# A Nanobody Against a DUF1893 Protein, One Swap at a Time

The patch of target covered by this binder is mixed ground. Helices supply tyrosine, methionine and isoleucine, neighboring strands add valines, and acidic residues are scattered among them. Greasy side chains, positive charges and hydrogen-bonding groups could all find partners here.

The target is a DUF1893 domain-containing protein from Ruminococcus, and the binder is a nanobody. Every structure and every binding effect below was computed; plausible as they are, none has been measured.

Target sequence: MITEMTYARQMLSIGGYKLVVCAKDSVHVSEDSGLDSLLSLVGEDTWIGAAAADKVVGKAAAMLFVLLRVKSLYAEVITETAKAVLEAQGIECVYGTLVERLIDADGKVCPSELAVENVVDPSDAPAALK

Starting nanobody: QVQLVESGGGLVQAGGSLRLSCAASGRTVSDLNIGWFRQAPGKEREIVGAILRVGGRKYYADSVRGRVTISRDYAQNTVYLQMNSLKPEDTAVYYCAADDSLDLFPFAKPSAYSYWGQGTQVTVSS

Modelled complex:
């Protein structure tokens, strides 16, 4: 029987998903590149202690994972700020690539990252992202 | 080898509820990955939710999450889709699908499922 983390990482790899959250009795997957799917999980106790796997994790996503109260996260790409947010909350984090910021080909910072740039308390992140 | 028969569809007003049933034969429902799919006219078949063979984990698509519940009745060898707070955009033919794979099963993809029911129409009027 594979662990929730192993399951989540494998689904991320083979399923074309950008987000997988695996709890004891539930699983969530999304192919969407934005944060709407992850936001939709906020406020549900279902995900407490879950394992998550995500393609790209910036500060915005990290704050949402804190709100879900996941136990562990795998990120293919994670920012330095996101890593710090997760570590401050004791969430185990494994990652492939660590980067300073999420930027596009033109050198512009991801809009979601700008939206939460000055957010300190994760509970304020959902409002900032809407 | 596995046969699936959906029932419970019908016409309902927006805000109403329906329970769809998927009666299985040939295999026990606990040995199957079972997905509920729907197809509106002119659209591709899309997942509504699933209950997985391994672990009994449940998945719900974002468009229906919070409004639907999947459950299994082992005595009747049946899987249910309870739908609440129905909206006109929920109008579609609903299909039950099954597959007996044990490993990483791509439950959101219709092509992964070996067995399909005939479908049951759900129409939500405004």
């Amino acid at each position: 029987m594979i662990t929730e983390m192993t399951y989540a990482r494998q689904m991320l790899s083979i399923g074309g998903y950008k987000l997988v959250v695996c709890a004891k009795d539930s699983v969530h997957v999304s192919e969407d590149s934005g944060l709407d799917s992850l936001l939709s999980l906020v406020g549900e106790d279902t995900w407490i202690g879950a394992a998550a796997a995500d393609k790209v994790v910036g500060k915005a996503a990290a704050m949402l994972f804190v709100l879900l109260r996941v136990k562990s996260l795998y990120a293919e790409v994670i920012t330095e700020t996101a890593k710090a947010v997760l570590e401050a909350q004791g969430i185990e984090c494994v990652y492939g690539t660590l980067v300073e910021r999420l930027i596009d080909a033109d050198g512009k910072v991801c809009p979601s990252e700008l939206a939460v740039e000055n957010v300190v308390d994760p509970s304020d992140a959902p409002a900032a992202l809407k | 080898q596995v046969q699936l028969v959906e029932s419970g569809g019908g016409l309902v007003q927006a805000g109403g509820s329906l329970r769809l049933s998927c009666a299985a034969s040939g295999r026990t429902v606990s040995d199957l990955n079972i997905g509920w799919f729907r197809q509106a006219p002119g659209k591709e078949r899309e997942i509504v939710g699933a209950i997985l063979r391994v672990g009994g984990r449940k998945y719900y698509a974002d468009s229906v999450r919070g409004r639907v519940t999947i459950s299994r009745d082992y005595a009747q060898n049946t899987v249910y889709l309870q739908m609440n707070s129905l909206k006109p955009e929920d109008t579609a033919v609903y299909y039950c699908a099954a597959d007996d794979s044990l490993d990483l099963f791509p439950f959101a993809k219709p092509s992964a499922y070996s067995y399909w029911g005939q479908g049951t129409q759900v129409t939500v009027s405004s």

Numbering runs sequentially along each chain. In the starting model, the binder's Arg57, in CDR2, paired with the target's Glu4, while its neighbor Tyr59 lay along Val27, His28 and Val29. From CDR3, Leu104 and Phe107 covered Met11 and nearby greasy residues. In each round, swaps were tried on the incumbent, the best design so far.

## Round 1: leucine 104 to asparagine

Leu104, in CDR3, rested against the target's Gln10, Met11 and Ile14. The swap put a polar side chain of similar size there.

Predicted affinity for the leucine 104 to asparagine variant went up sharply, and the swap was carried forward. Asn104 itself only grazed Tyr7, but the binder's Leu52 and Phe105 now both lay against Tyr7, and Phe105 also reached Gln10. A likely reading is that the aromatic ring at 105 uses this patch better than the leucine did.

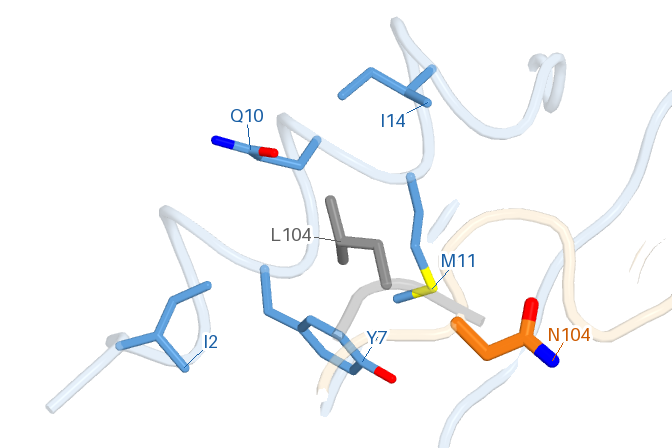
Leucine 104 to asparagine near the target's Ile2, Tyr7, Gln10, Met11 and Ile14, with the old side chain in gray, the new one in orange and target residues in blue. Each close-up shows one of several predicted models, with close polar atoms joined by dashes; the text goes by what most predictions agree on, which may be fewer bonds.

## Round 2: tyrosine 59 to phenylalanine, phenylalanine 107 to serine, alanine 108 to serine

Tyr59, in CDR2, lined Val27, His28 and Val29. In CDR3, Phe107 covered Met11, Val27 and Val29, and its backbone hydrogen-bonded to Tyr17. Ala108 touched Tyr17 and made a backbone hydrogen bond to it as well.

The combination of tyrosine 59 to phenylalanine, phenylalanine 107 to serine and alanine 108 to serine was predicted to be strongly unfavorable for binding, so the incumbent stayed. The model gave no reliable placement, leaving the new contacts unknown. Serine is too small and polar to replace Phe107's greasy cover, which may have contributed, but the three swaps cannot be separated.

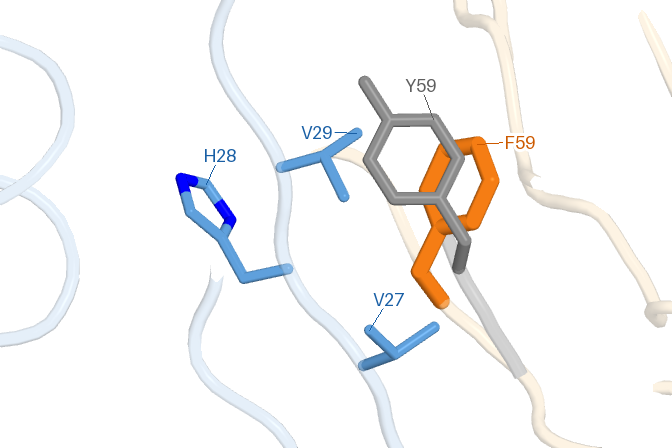
Tyrosine 59 to phenylalanine beside the target's Val27, His28 and Val29.

## Round 3: leucine 52 to phenylalanine

Leu52, in CDR2, lay against the target's Tyr7. This swap traded it for a larger, aromatic side chain.

Judged against the incumbent, leucine 52 to phenylalanine was predicted to confer much weaker binding to the target, and it was dropped. Phe52 met Val27 instead of Tyr7, while the binder's Phe107 lost its own contact with Val27. The bulkier ring probably competed with Phe107 for the same valine.

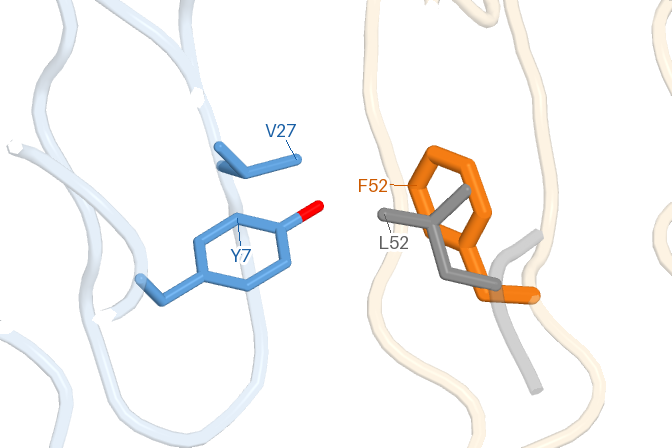
Leucine 52 to phenylalanine, shown with the target's Tyr7 and Val27.

## Round 4: arginine 57 to serine, tyrosine 59 to tryptophan, phenylalanine 105 to methionine

Arg57 formed a salt bridge with Glu4, hydrogen-bonded to the backbone of Ala23 and lay against Cys22, Asp25, Ser26 and Val27. Tyr59 covered Val27, His28 and Val29. Phe105, in CDR3, sat on Tyr7, Gln10, Met11 and Ile14.

Within the binding region, arginine 57 to serine, tyrosine 59 to tryptophan and phenylalanine 105 to methionine together were predicted to disfavor binding strongly. The incumbent held. No trustworthy pose emerged, so the new contacts can't be read. Serine has no charge to offer Glu4, a plausible part of the loss, though no single swap can be blamed.

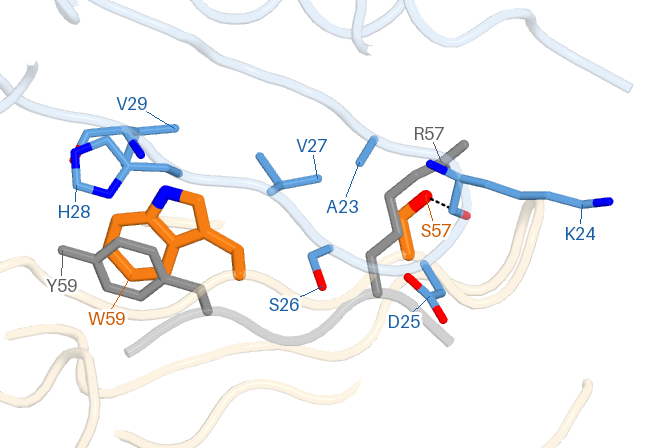
Arginine 57 to serine and tyrosine 59 to tryptophan along the target's stretch from Ala23 to Val29.

## Round 5: arginine 57 to aspartate

This round changed Arg57 alone, reversing the charge of the side chain that paired with Glu4 and reached the backbone of Ala23.

Think of arginine 57 to aspartate as a steep predicted downgrade to binding. It was not kept. The variant could not be placed with confidence, but the likely reason is simple: a negative side chain would repel Glu4 rather than pair with it, and Asp25 is close by too.

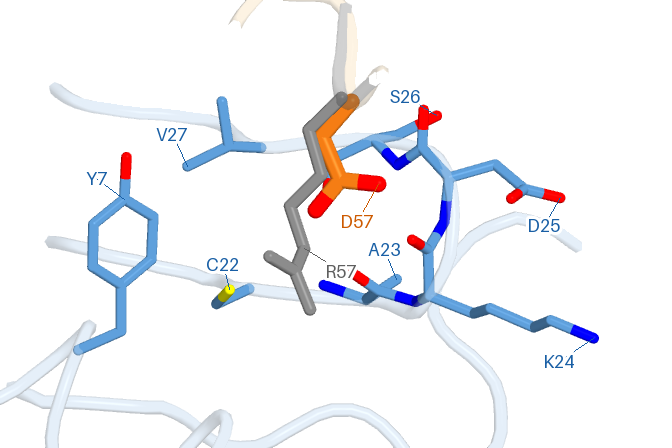
Arginine 57 to aspartate, laid onto the earlier design's pose, with the target's Tyr7, Cys22, Ala23, Lys24, Asp25, Ser26 and Val27.

## Round 6: arginine 57 to isoleucine, lysine 58 to methionine

Arg57 held the same salt bridge and backbone hydrogen bond as before. Beside it in CDR2, Lys58 met Asp25 and Val27 through backbone-to-backbone hydrogen bonds.

Here is the call for arginine 57 to isoleucine with lysine 58 to methionine: predicted binding was far down, and the incumbent stayed. Ile57 touched Tyr7, Asp25, Ser26 and Val27 but lost the links to Glu4 and Ala23. Met58 kept the backbone bonds. The missing positive charge at 57 is the likelier cause, though the pair was not split.

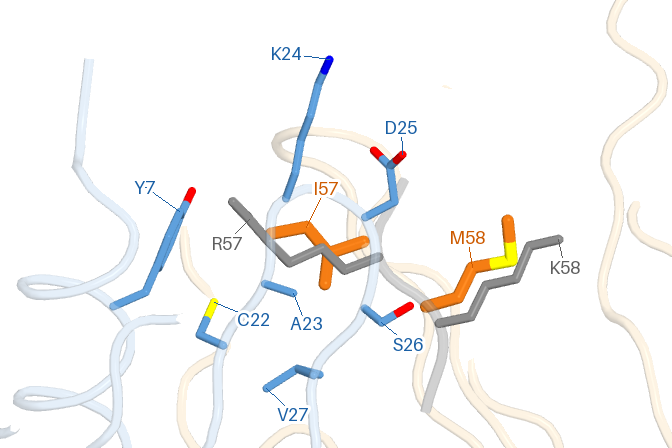
Arginine 57 to isoleucine and lysine 58 to methionine near the target's Tyr7 and the Cys22 to Val27 stretch.

## Round 7: lysine 109 to aspartate

Lys109, in CDR3, used its side chain to hydrogen-bond to the backbone of the target's Gly15.

Predicted affinity for the lysine 109 to aspartate variant went down steeply, so the lysine remained. With no dependable pose for the variant, the contacts offer no direct explanation. Aspartate is shorter and oppositely charged, and may simply have been unable to replace that hydrogen bond.

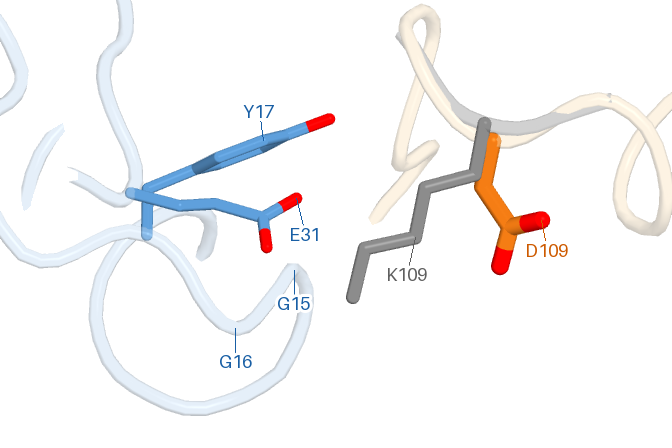
Lysine 109 to aspartate, laid onto the earlier design's pose, near the target's Gly15, Gly16, Tyr17 and Glu31.

## Round 8: aspartate 103 to threonine, phenylalanine 105 to leucine, phenylalanine 107 to glycine

All three positions are in CDR3. Asp103 made marginal contact with Ile2 and Tyr7. Phe105 covered Tyr7, Gln10, Met11 and Ile14, while Phe107 covered Met11, Val27 and Val29.

The trio of aspartate 103 to threonine, phenylalanine 105 to leucine and phenylalanine 107 to glycine was predicted to be highly unfavorable for binding, and none was retained. Leu105 shifted to Gly15 and Tyr17, Gly107 only skimmed Tyr17, and Thr103 had no lasting contact. The binder's Pro106 moved onto Met11, Val27 and Val29. Losing two aromatic rings from a greasy patch probably hurt, but the shares are unknown.

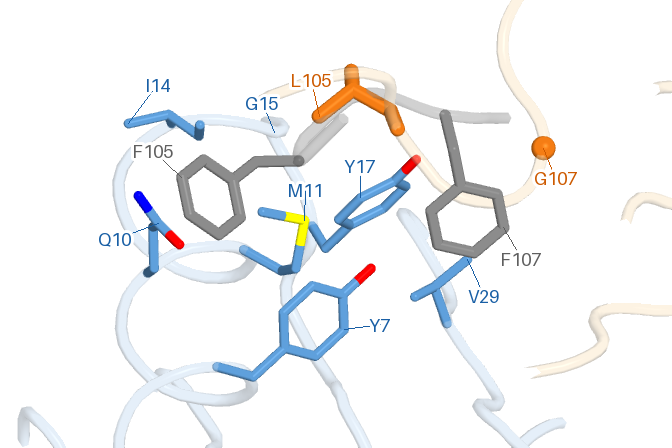
Phenylalanine 105 to leucine and phenylalanine 107 to glycine around the target's Tyr7, Gln10, Met11, Ile14, Gly15, Tyr17 and Val29.

## Round 9: glycine 55 to lysine, phenylalanine 105 to glutamate

Gly55, in CDR2, brushed Lys24. Phe105 still held its place on Tyr7, Gln10, Met11 and Ile14.

Judged against the incumbent, glycine 55 to lysine plus phenylalanine 105 to glutamate was predicted to confer far weaker binding to the target. Both were discarded. Lys55 gained a salt bridge with Glu4 and touched Met1, yet Glu105 kept only Met11 from the old patch, adding a backbone hydrogen bond to Tyr17. A charged group probably suits that greasy surface poorly, though the swaps were tested only together.

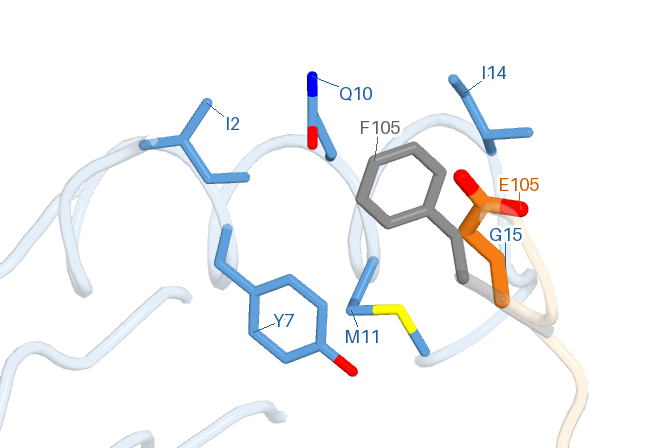
Phenylalanine 105 to glutamate near the target's Ile2, Tyr7, Gln10, Met11, Ile14 and Gly15.

## Round 10: lysine 58 to arginine, phenylalanine 105 to glutamine

Lys58 contributed its backbone hydrogen bonds to Asp25 and Val27, and Phe105 its broad aromatic cover.

Within the binding region, lysine 58 to arginine together with phenylalanine 105 to glutamine was predicted to disfavor binding strongly, leaving the incumbent in place. Arg58 preserved the backbone bonds, and Lys109 picked up a salt bridge with Glu31. Gln105, however, had only glancing contact with Met11 and Tyr17. Its polar, ringless side chain is the likelier weak point, but that remains an inference from a pair.

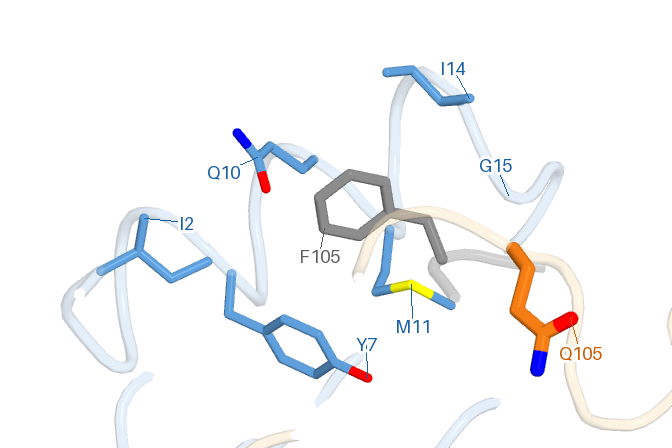
Phenylalanine 105 to glutamine near the target's Ile2, Tyr7, Gln10, Met11, Ile14 and Gly15.

## Round 11: arginine 57 to phenylalanine, phenylalanine 107 to tyrosine

Arg57 supplied the salt bridge to Glu4. Phe107 lay over Met11, Val27 and Val29, with its backbone bonded to Tyr17.

Think of arginine 57 to phenylalanine and phenylalanine 107 to tyrosine as a large predicted downgrade to binding; neither was adopted. The modelled placement was too uncertain to show what replaced the old contacts. Phenylalanine cannot form the charge pair with Glu4, which may explain part of the drop. The effect of tyrosine at 107 can't be isolated.

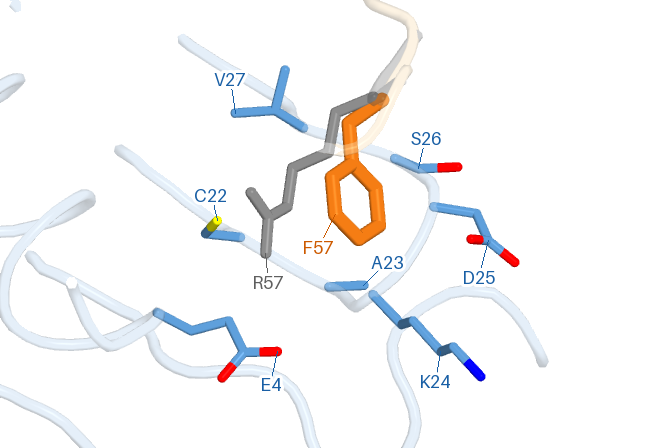
Arginine 57 to phenylalanine, laid onto the earlier design's pose, near the target's Glu4 and the Cys22 to Val27 stretch.

## Round 12: phenylalanine 105 to valine

Here Phe105 was changed alone, from a large aromatic side chain to a small greasy one. The original touched Tyr7, Gln10, Met11 and Ile14.

Here is the call for phenylalanine 105 to valine: predicted binding was down, plainly but less drastically than in the rounds before it. The phenylalanine stayed. Val105 kept Gln10, Met11 and Ile14 but lost Tyr7, probably because it is smaller and has no ring to set against the tyrosine.

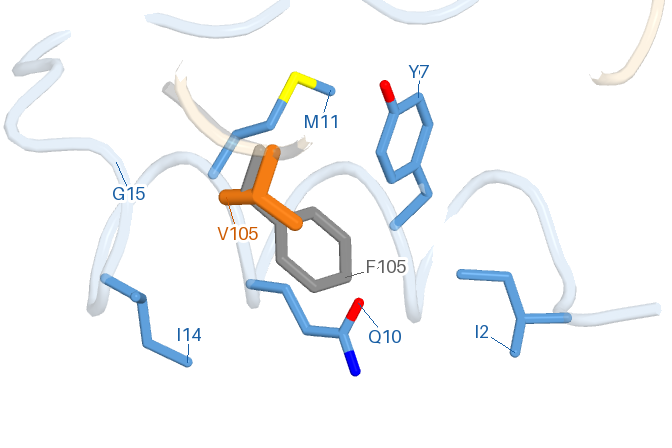
Phenylalanine 105 to valine near the target's Ile2, Tyr7, Gln10, Met11, Ile14 and Gly15.

## Round 13: valine 54 to tyrosine, proline 106 to lysine

Val54, in CDR2, had no steady contact with the target. Pro106, in CDR3, made a backbone hydrogen bond to Tyr17.

Predicted affinity for the valine 54 to tyrosine and proline 106 to lysine variant went up, and both swaps joined the incumbent. Tyr54 lay against Met1, Ile2 and Tyr7, and its side chain hydrogen-bonded to the backbone of Ile2, Thr3 and Glu4. Lys106 settled against Ile14 and Gly15. Tyrosine's mix of ring and hydroxyl plausibly suited this spot, but the pair shares the credit.

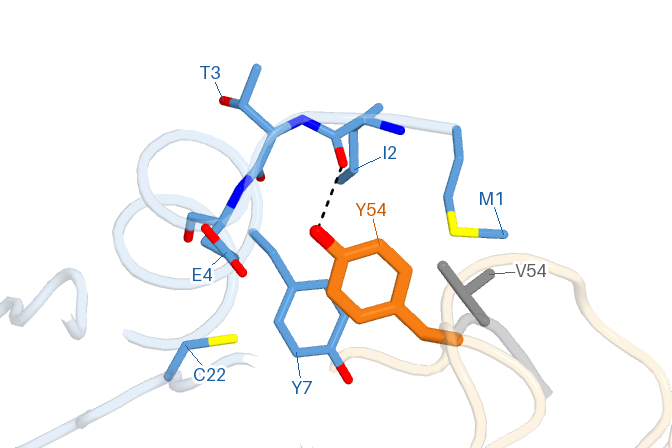
Valine 54 to tyrosine among the target's Met1, Ile2, Thr3, Glu4, Tyr7 and Cys22.

## Round 14: tyrosine 54 to valine, aspartate 103 to phenylalanine, lysine 106 to glycine

This set returned position 54 to its original valine, removing the new tyrosine's contacts. Asp103 touched Ile2, and Lys106 touched Ile14 and Gly15.

The combination of tyrosine 54 to valine, aspartate 103 to phenylalanine and lysine 106 to glycine was predicted to be about neutral for binding, so the incumbent was unchanged. Val54 kept only Tyr7, Phe103 stayed on Ile2, and Gly106 made a backbone hydrogen bond to Tyr17. Given what Tyr54 lost, the contacts don't explain the level result; a gain elsewhere may have offset it.

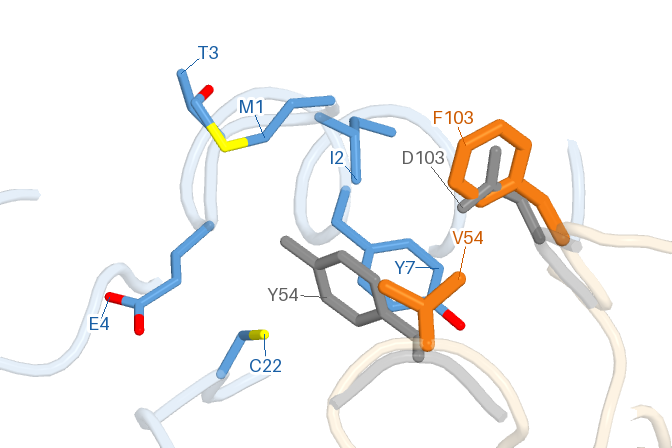
Tyrosine 54 to valine and aspartate 103 to phenylalanine near the target's Met1, Ile2, Thr3, Glu4, Tyr7 and Cys22.

## Round 15: glycine 56 to serine

Gly56, in CDR2, came just close enough to graze Asp25.

Judged against the incumbent, glycine 56 to serine was predicted to confer practically no change in binding to the target, and the glycine was kept. Ser56 had the same slight contact with Asp25, while Arg57 rested a little more against Glu4. A small side chain replacing none, at a spot with so little contact, probably had little to alter.

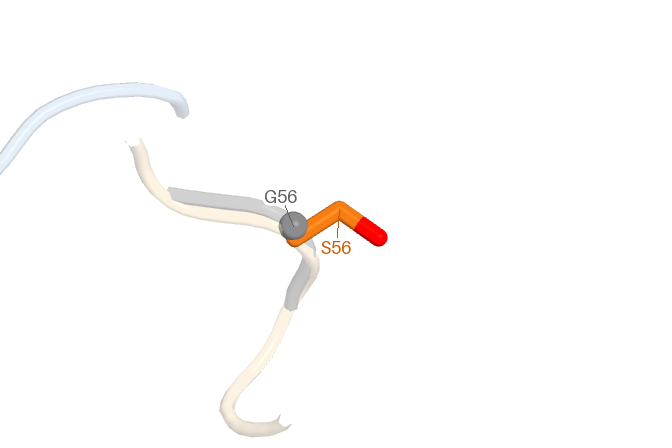
Glycine 56 to serine, with no target residue close enough to be drawn.

## Round 16: leucine 102 to glutamate, aspartate 103 to tyrosine, alanine 108 to valine

All three lie in CDR3. Leu102 had no steady target contact, Asp103 touched Ile2, and Ala108 both touched Tyr17 and hydrogen-bonded to it through its backbone.

Within the binding region, leucine 102 to glutamate, aspartate 103 to tyrosine and alanine 108 to valine together were predicted to favor binding, and all three were carried forward. Tyr103 lay against Ile2 and Tyr7, its side chain hydrogen-bonding to the backbone of Ile2. Val108 kept Tyr17 but lost the backbone bond, and Glu102 still touched nothing steadily. Tyr103's added contacts are the likeliest source of the gain, though it was not tested alone.

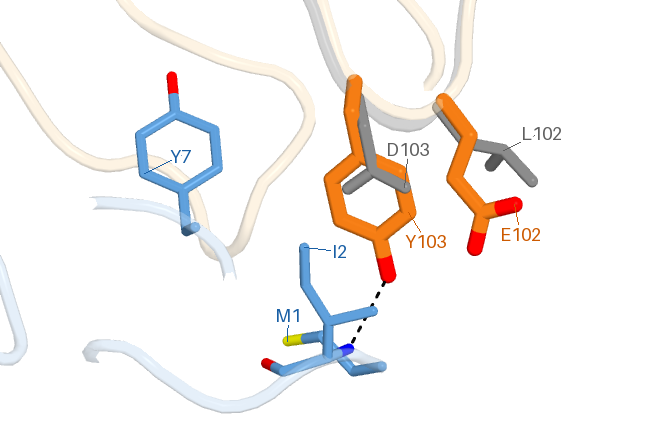
Aspartate 103 to tyrosine and leucine 102 to glutamate near the target's Met1, Ile2 and Tyr7.

## Round 17: lysine 58 to histidine

Lys58 still met Asp25 and Val27 through its backbone.

Think of lysine 58 to histidine as a roughly neutral edit for predicted binding; the incumbent kept its lysine. His58 retained the backbone bonds and added a side-chain hydrogen bond to the backbone of Asp25. The contact here seems to rest mainly on the backbone, which any side chain tried at 58 preserved.

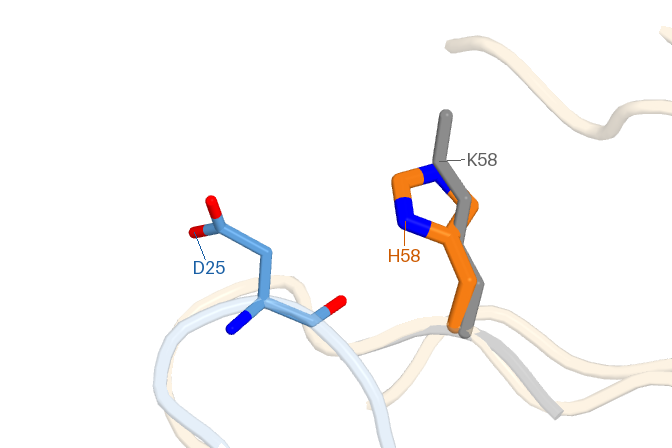
Lysine 58 to histidine beside the target's Asp25.

## The design that came through

The overall best was the incumbent from round 16, predicted to bind far better than the start. It carries tyrosine 54, glutamate 102, tyrosine 103, asparagine 104, lysine 106 and valine 108.

Final nanobody: QVQLVESGGGLVQAGGSLRLSCAASGRTVSDLNIGWFRQAPGKEREIVGAILRYGGRKYYADSVRGRVTISRDYAQNTVYLQMNSLKPEDTAVYYCAADDSEYNFKFVKPSAYSYWGQGTQVTVSS

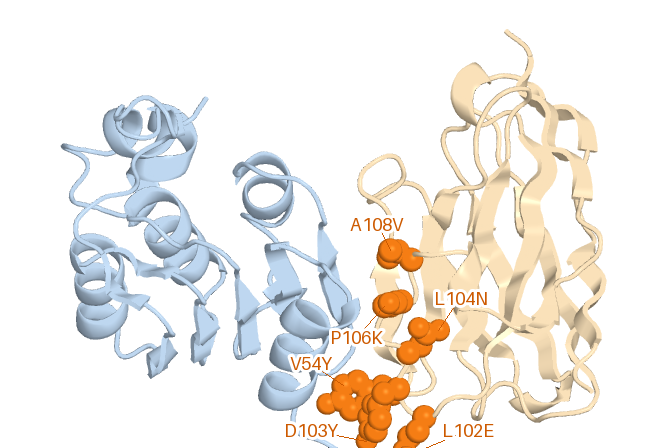
The whole final complex, with the target in pale blue, the binder in pale orange and the side chains that differ from the start as orange spheres.

## What this target wants from a binder

The predictions favor a positive charge at binder position 57, facing the target's Glu4. Aspartate there failed on its own; serine, isoleucine and phenylalanine failed only in company. Lysine 109 also looks worth keeping, since aspartate alone was costly.

They favor phenylalanine at 105, over Tyr7, Gln10, Met11 and Ile14. Valine alone was worse, and methionine, leucine, glutamate and glutamine all appeared in losing sets. Phenylalanine at 107 and tyrosine at 59 look similarly valuable, but their replacements were never tested alone. Leucine 52 is best left alone, as a larger ring there was strongly disfavored.

Near Ile2 and Tyr7, tyrosines at 54 and 103 look promising, with less certainty: both arrived in groups, and a set that returned 54 to valine broke even. Asparagine at 104 has firmer support, having been tested alone. Positions 56 and 58 seem tolerant of the single swaps tried, serine and histidine.

What to avoid, on these predictions, is negative charge facing Glu4, small or polar replacements in the greasy CDR3 patch, and extra bulk at 52.